# Side-chain changes in a minibinder against a response regulator receiver domain

The starting design was a 64-residue minibinder with two helices, set against a response regulator receiver domain-containing protein from Pseudomonadaceae. All structures and shifts in binding described here were computed, not measured.

Target sequence: MNKILLIDDDEDILVELQESMMLLGFVCRCASNAKLALIELDRNPDIALIISDLRMPDQSGLRLLQILNERYTEGHRIPIIITSGHADMDDVITLFRNGAADFLPKPIHYEHLVEQLKRFFPEHQMG

Starting design: SSSSSEESEEDRKRYIRIAKSMIKSKKFELKELEERGDDDEEEIESIKAKIESLENSLEDLEAQ

The predicted pose of the binder on its target:
Amino acid sequence: MNKILLIDDDEDILVELQESMMLLGFVCRCASNAKLALIELDRNPDIALIISDLRMPDQSGLRLLQILNERYTEGHRIPIIITSGHADMDDVITLFRNGAADFLPKPIHYEHLVEQLKRFFPEHQMG
Amino acid sequence: SSSSSEESEEDRKRYIRIAKSMIKSKKFELKELEERGDDDEEEIESIKAKIESLENSLEDLEAQ
Repeated sequence: MNKILLIDDDEDILVELQESMMLLGFVCRCASNAKLALIELDRNPDIALIISDLRMPDQSGLRLLQILNERYTEGHRIPIIITSGHADMDDVITLFRNGAADFLPKPIHYEHLVEQLKRFFPEHQMG
Repeated sequence: SSSSSEESEEDRKRYIRIAKSMIKSKKFELKELEERGDDDEEEIESIKAKIESLENSLEDLEAQ
């Protein structure tokens, strides 16, 4: 069973994303900051995708991406999608240079979320 | 150097796709504000400036 880790300091966004994921048949873990996200990753080895906000109160999504790239350089890389409503293209370029799998501008539309999930979980039956 | 060159070409295509997606998202946001008869002209001008900045970035990417 593949789990998805959702990381955002906005609880309303986390609830909305989790509800969308549940409708699509995914199990999610949620974290409101980078420290809690790392704890969830340590406790849940079946997390197969991370969707993270770029800005978090303790560490940026960029820093989290750098930490995870160092941790998973042996080819057990969990794809990380970064979301933001305020990024420019320099931000996006930096994220991909640090190993981001994709970028989704906020607000995250349901149709775009489904497209990303199909890309990473092509055998999963949505809904 | 060769790894960097191939990464740059695939990265350029990806950045073009993403820039287009970001522009589309901001244009949708702008349309909604304008349809409400929004009285916050600063927000409208800020979004327009962001769209212009993204369109300039897209233009640069496509010119490479």

The binder's first helix supplied most of the interface. Its R14, Y15, I18, A19, M22 and S25 covered a hydrophobic surface formed by target M89, V92, I93, F96, F103 and P105. Binder R17 made a salt bridge with target D102, and binder K26 hydrogen-bonded to the target backbone at G85. From the second helix, K50 bonded to the backbone of target A87, and S57 rested on target M89.

Each design was compared with its parent, the best design up to that point. Below, residues numbered up to 64 are the binder's, and higher numbers are the target's.

## R14Y, A19G and S21D

The first design replaced R14, which lay against target F96, A19, which met M89, and S21, which grazed P105. The result was a predicted loss. Y14 kept F96 and hydrogen-bonded to D102 and the A101 backbone, but G19 and Y15 lost their packing with M89. Glycine may have destabilized the helix, although its effect was not isolated.

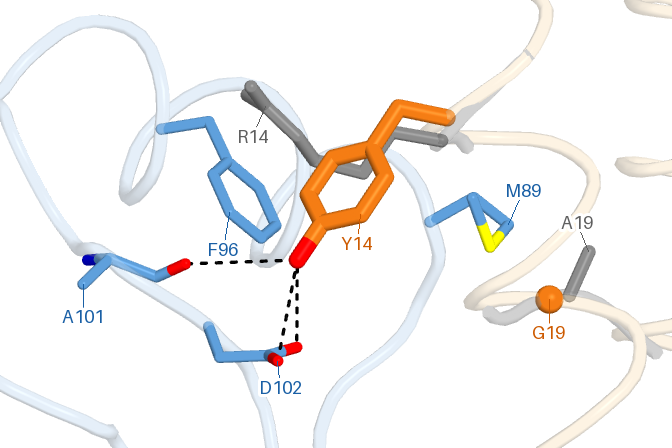
R14Y and A19G beside target M89, F96, A101 and D102, with old side chains gray, new ones orange and target residues blue. Throughout, dashed lines are the polar contacts of just the one model drawn; the description keeps to bonds found in a majority of the models.

## S2L and S21Q

S2, in the N-terminal loop, had no stable partner, while S21 only brushed target P105. Replacing both was predicted to strengthen binding, and this design became the parent. L2 remained free, whereas Q21 settled against P105 and H112, suggesting that glutamine's longer reach was the useful part.

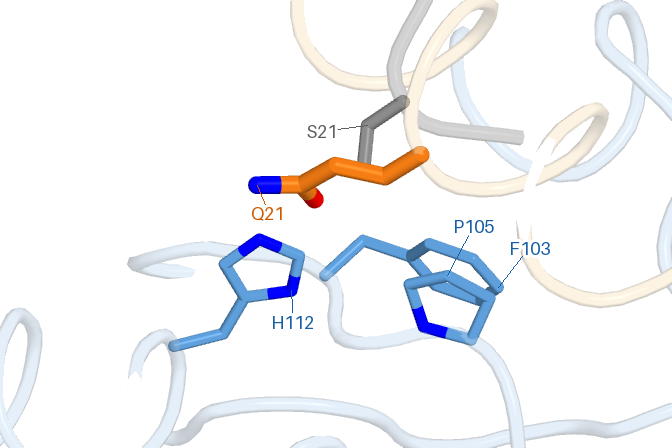
S21Q near target F103, P105 and H112.

## R14F and Y15L

Both R14 and Y15 touched target F96, and Y15 also covered M89, V92 and I93. Changing them brought a large predicted loss. F14 met F96, A101 and D102, but L15 retained only M89 and I93, and I18 lost F96. Leucine probably could not span the surface covered by the tyrosine ring.

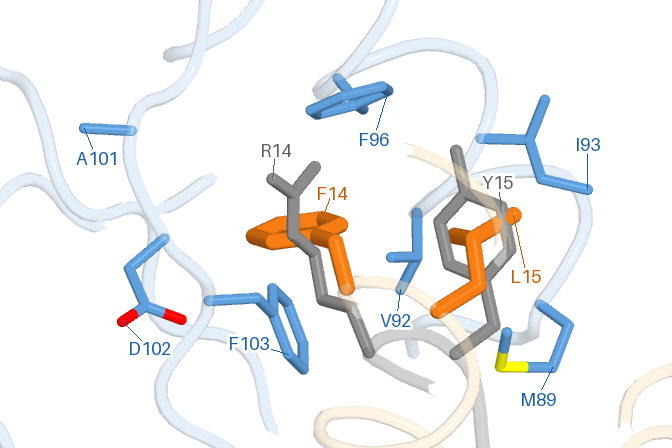
R14F and Y15L with target M89, V92, I93, F96, A101 and D102.

## R14L, S25H and K50G

This design altered R14, on target F96, along with S25, which skimmed P105, K106 and P107, and K50, by now only grazing H86. Binding was predicted to weaken greatly. The binder could not be placed reliably, leaving no contacts from which to identify the cause.

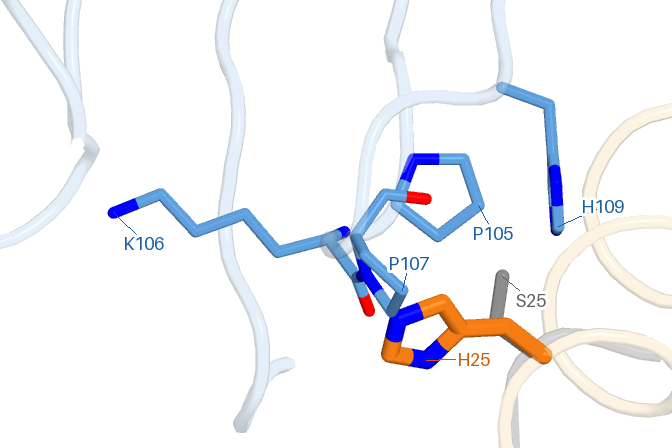
S25H, overlaid on the parent's pose, near target P105, K106, P107 and H109.

## K24T

Threonine replaced K24, a first-helix residue without a lasting target contact. Predicted binding was essentially unchanged, and the parent was kept. T24 also found no partner, which probably explained the indifference.

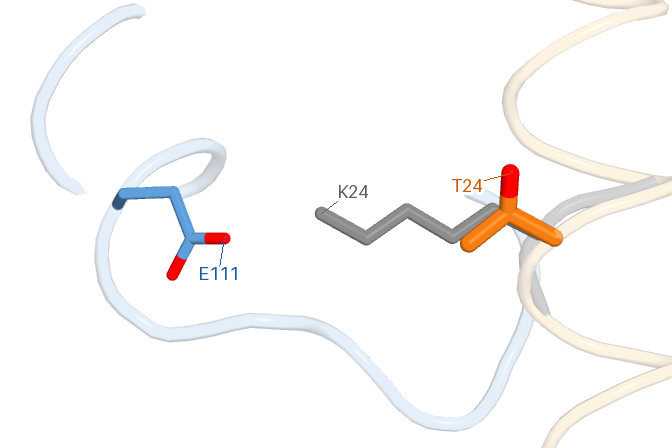
K24T near target E111.

## L2A, S57F and L61M

L2 was free of the target, while in the second helix S57 rested on target M89 and L61 scarcely reached it. Their replacement gave no clear predicted gain or loss. F57 covered M89 and I93, and L54 joined it on M89, but A19 lost M89 and M22 lost A87 and V92. Packing gained by one helix may have offset packing lost by the other.

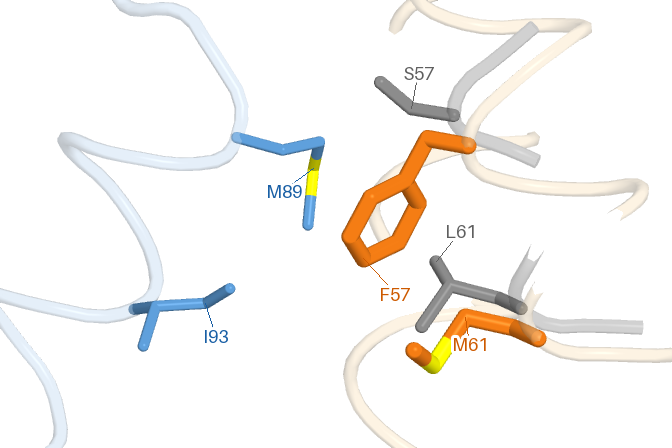
S57F and L61M beside target M89 and I93.

## S53K

Lysine was placed at S53, a second-helix position with no stable target contact. The prediction stayed about level, so the parent remained. K53 formed a salt bridge with D88, while M22 lost A87. Pairing charges costs them some hydration, which may have cancelled the benefit.

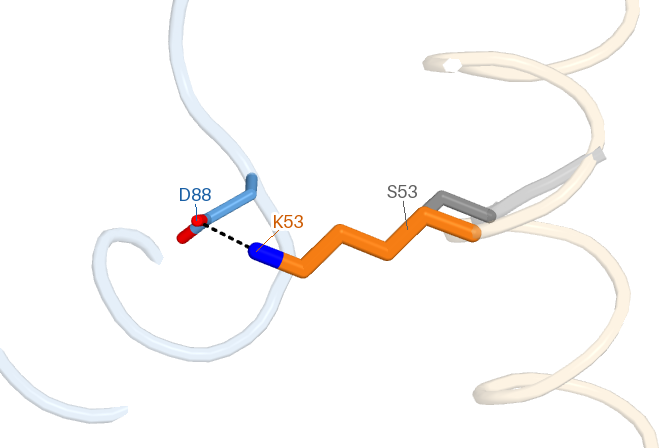
S53K beside target D88.

## L2Y, I18M and S57E

Alongside the unengaged L2, this design changed I18, which sat against target V92, F96 and F103, and S57, which touched M89. A large predicted loss followed. M18 and E57 kept the same partners, but Y15 lost M89, Q21 lost P105 and M22 lost A87, while S25 and F28 gained packing. Flexible methionine, or a charge beside hydrophobic M89, may have shifted the fit.

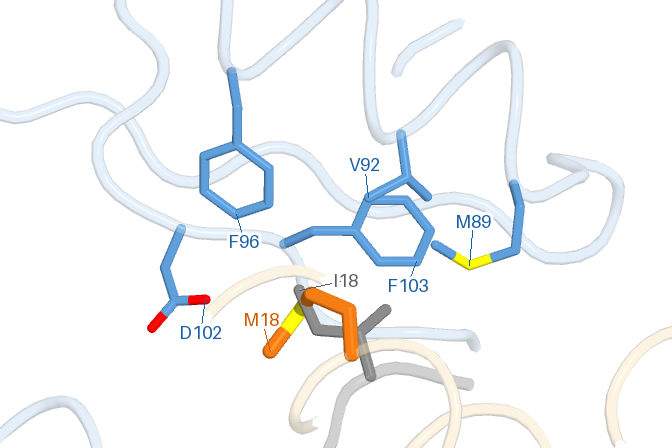
I18M among target M89, V92, F96, D102 and F103.

## S25F

S25, in light contact with the target loop at P105, K106 and P107, became phenylalanine. Predicted binding hardly moved, and the change was not kept. The ring lay against all of those residues and H109, so the contacts did not explain the lack of gain.

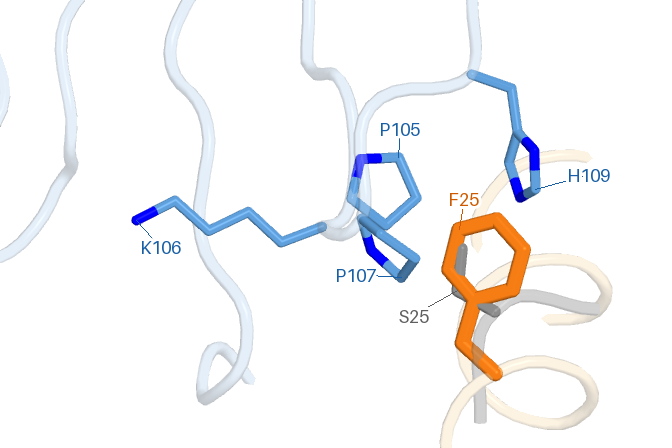
S25F beside target P105, K106, P107 and H109.

## R17M, I18A and K50Y

In the parent, R17 paired with target D102, I18 lay on V92, F96 and F103, and K50 brushed H86. The changes were predicted to weaken binding. M17 lost the salt bridge and A18 scarcely reached V92 and F96. New hydrogen bonds to the target backbone, from Y50 to A87 and R14 to A101, apparently could not compensate.

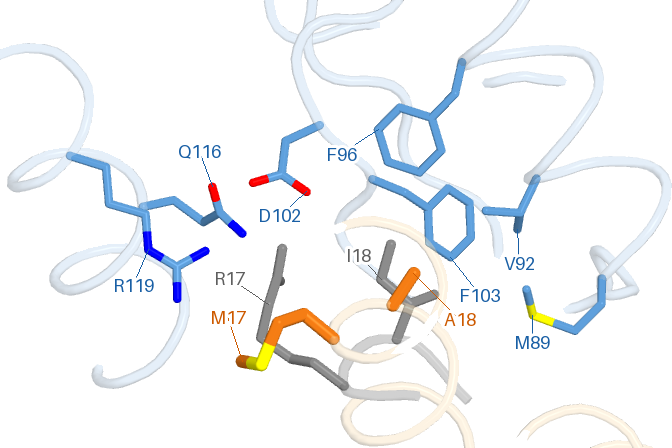
R17M and I18A with target V92, F96, D102, F103 and R119.

## M22D, K26M and K50R

M22 nestled among target A87, D88, V92, F103 and P105, K26 bonded to the G85 backbone, and K50 grazed H86. Replacing them produced a large predicted loss, and no dependable binding arrangement emerged. Aspartate in a largely hydrophobic site beside acidic D88 was a plausible cause, though methionine also lacked the hydrogen-bonding amine of K26.

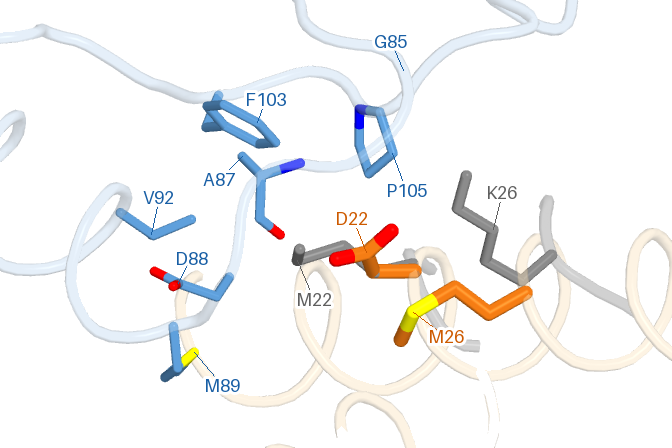
M22D and K26M with target G85, A87, D88, V92, F103 and P105.

## K24T, S25V and S53K

Neither K24 nor S53 had a steady partner, and S25 skimmed target P105, K106 and P107. Changing them together gave a predicted gain and a new parent. V25 lay against P105, P107 and H109, K53 paired with D88, and T24 brushed H109, although A19 lost M89 and M22 lost A87. Since K24T and S53K had each been neutral alone, valine's compact fit against the prolines probably mattered, possibly in concert with them.

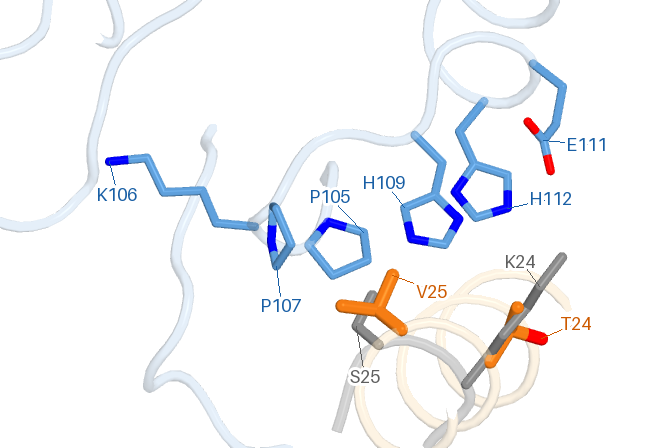
K24T and S25V near target P105, P107, H109 and H112.

## R14M

Here the only change was at R14, which lay against target F96. Methionine was predicted to weaken binding sharply, and the binder had no reliable placement. Because methionine can also pack against a ring, the position may have needed a polar group, though the parent's contacts did not show why.

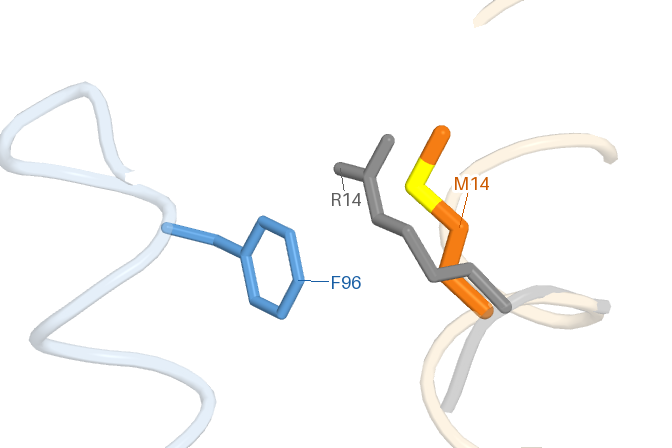
R14M, overlaid on the parent's pose, beside target F96.

## E55Q

E55, on the second helix and without a stable target contact, became glutamine. The prediction was much the same, and the parent stood. Q55 was equally unengaged, so this charge seemed to matter little.

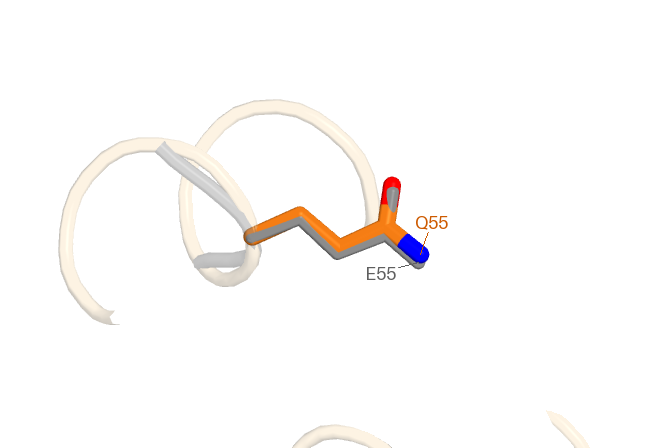
E55Q, with no target residue near enough to draw.

## R14K, I18L and E29R

R14 touched target F96, I18 touched V92, F96 and F103, and E29 had no regular partner. Their replacement led to a predicted loss. K14 kept F96 and R29 stayed free, but L18 no longer met V92. Isoleucine's branching may have suited this site better, although the other changes could have contributed.

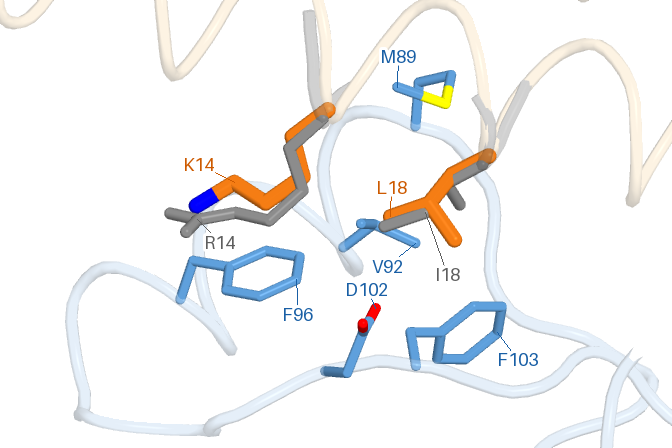
R14K and I18L with target M89, V92, F96, D102 and F103.

## S3L

Leucine replaced S3, a loop residue with no persistent target contact. This was predicted to strengthen binding, and the design became the parent. L3 rested on I93, S4 gained a hydrogen bond to R97, and A19 returned to M89. The hydrophobic side chain probably helped the loop settle at the edge of the target's nonpolar surface.

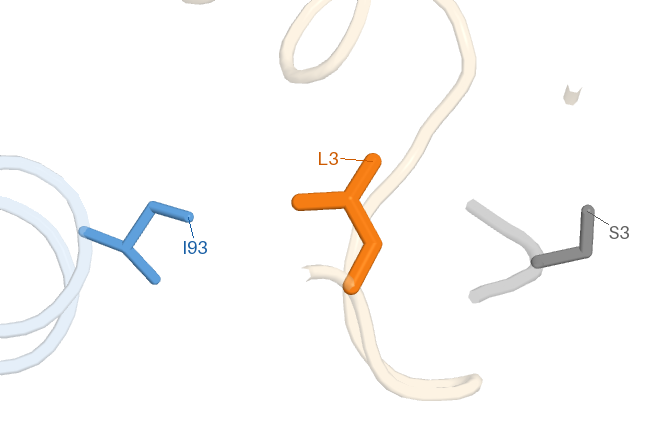
S3L beside target I93, with the earlier binder overlaid on the new pose.

## S4N, R14N and E35A

S4 was bonded to target R97, R14 lay on F96, and E35 had no steady partner. Changing them left predicted binding about level, and they were not adopted. N14 hydrogen-bonded to R119 and R17 to Q116, while N4 only grazed R97, L3 lost I93 and Y15 lost V92. The new polar contacts may have balanced these losses.

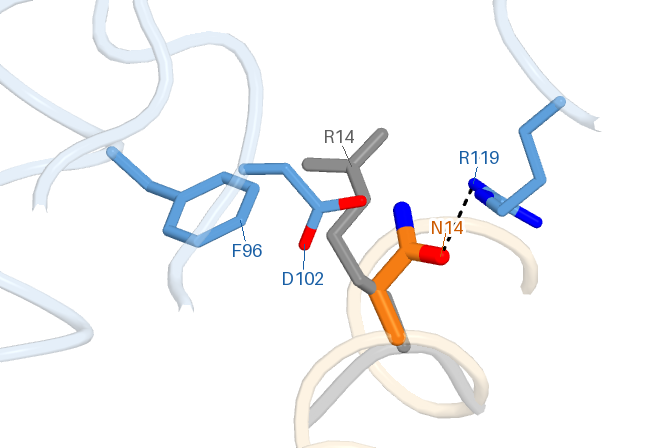
R14N with target F96, D102 and R119.

## S4N and E35A

The changes to S4, the partner of target R97, and to the unengaged E35 were next made with R14 intact. Neither a gain nor a loss was predicted. N4 scarcely reached R97 and Y15 lost V92, suggesting that the S4 hydrogen bond was dispensable. Comparison with the preceding design implied that R14N was itself roughly neutral.

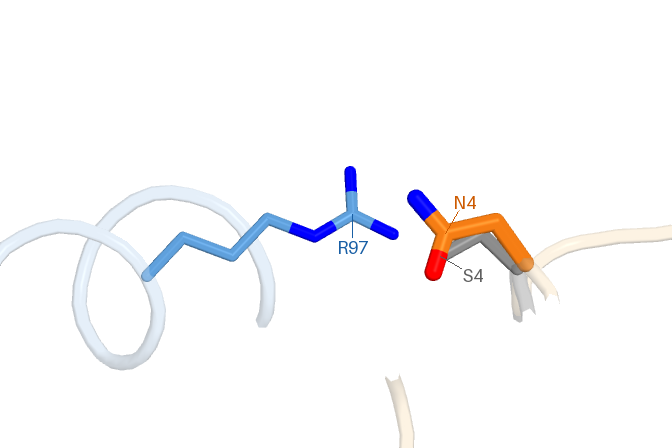
S4N beside target R97.

## Y15R and T24V

Y15 spanned target M89, V92, I93 and F96, whereas T24 only brushed H109. Replacing them was predicted to weaken binding greatly. V24 met H112, but R15 held only M89 and I93. The binder's loop also lost the L3 contact with I93, and both the S4 hydrogen bond and an E7 salt bridge to R97. Exchanging a ring for a charge on this hydrophobic surface was the likelier cause.

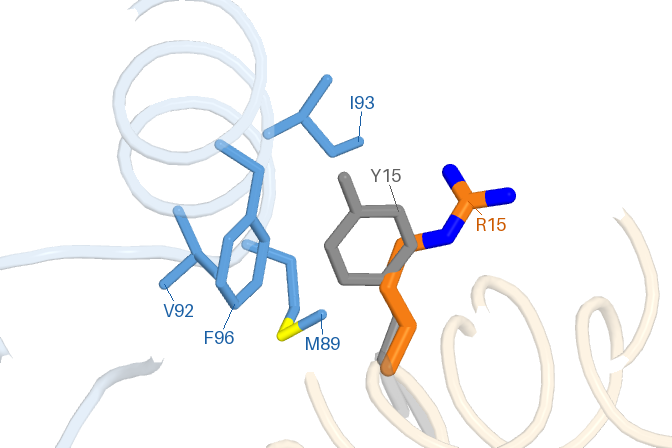
Y15R with target M89, V92, I93 and F96.

## The final design and the target's preferences

The best design carried S2L, S3L, S21Q, K24T, S25V and S53K. Its interface was modelled with confidence and represented a large predicted gain over the start.

Final design: SLLSSEESEEDRKRYIRIAKQMITVKKFELKELEERGDDDEEEIESIKAKIEKLENSLEDLEAQ

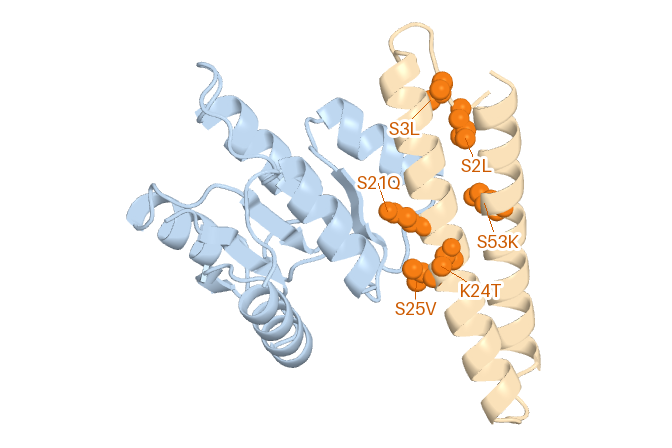
The whole final complex, with the target pale blue, the binder pale orange and side chains that differ from the start as orange spheres.

The predictions favored a hydrophobic core on the binder's first helix, with aromatic Y15, branched I18 and M22 covering target M89, V92, I93, F96, F103 and P105. Every design that altered this core fared worse, although each carried other changes too. Around it, the best design kept R17 paired with target D102 and K26 bonded to the G85 backbone. Position 14 accepted arginine or asparagine, whereas methionine alone caused a large predicted loss.

Predicted gains came at the margins, in designs with leucine at 3 against target I93, glutamine at 21 reaching P105, H112 and, in the final complex, E115, and valine at 25 against the proline-containing loop, accompanied by T24 and by K53 opposite D88. Extra contacts alone, as with F25 or K53, did not ensure a gain. The predictions argued against shrinking the core side chains, putting a charge at 15 or 22, or making position 14 purely hydrophobic.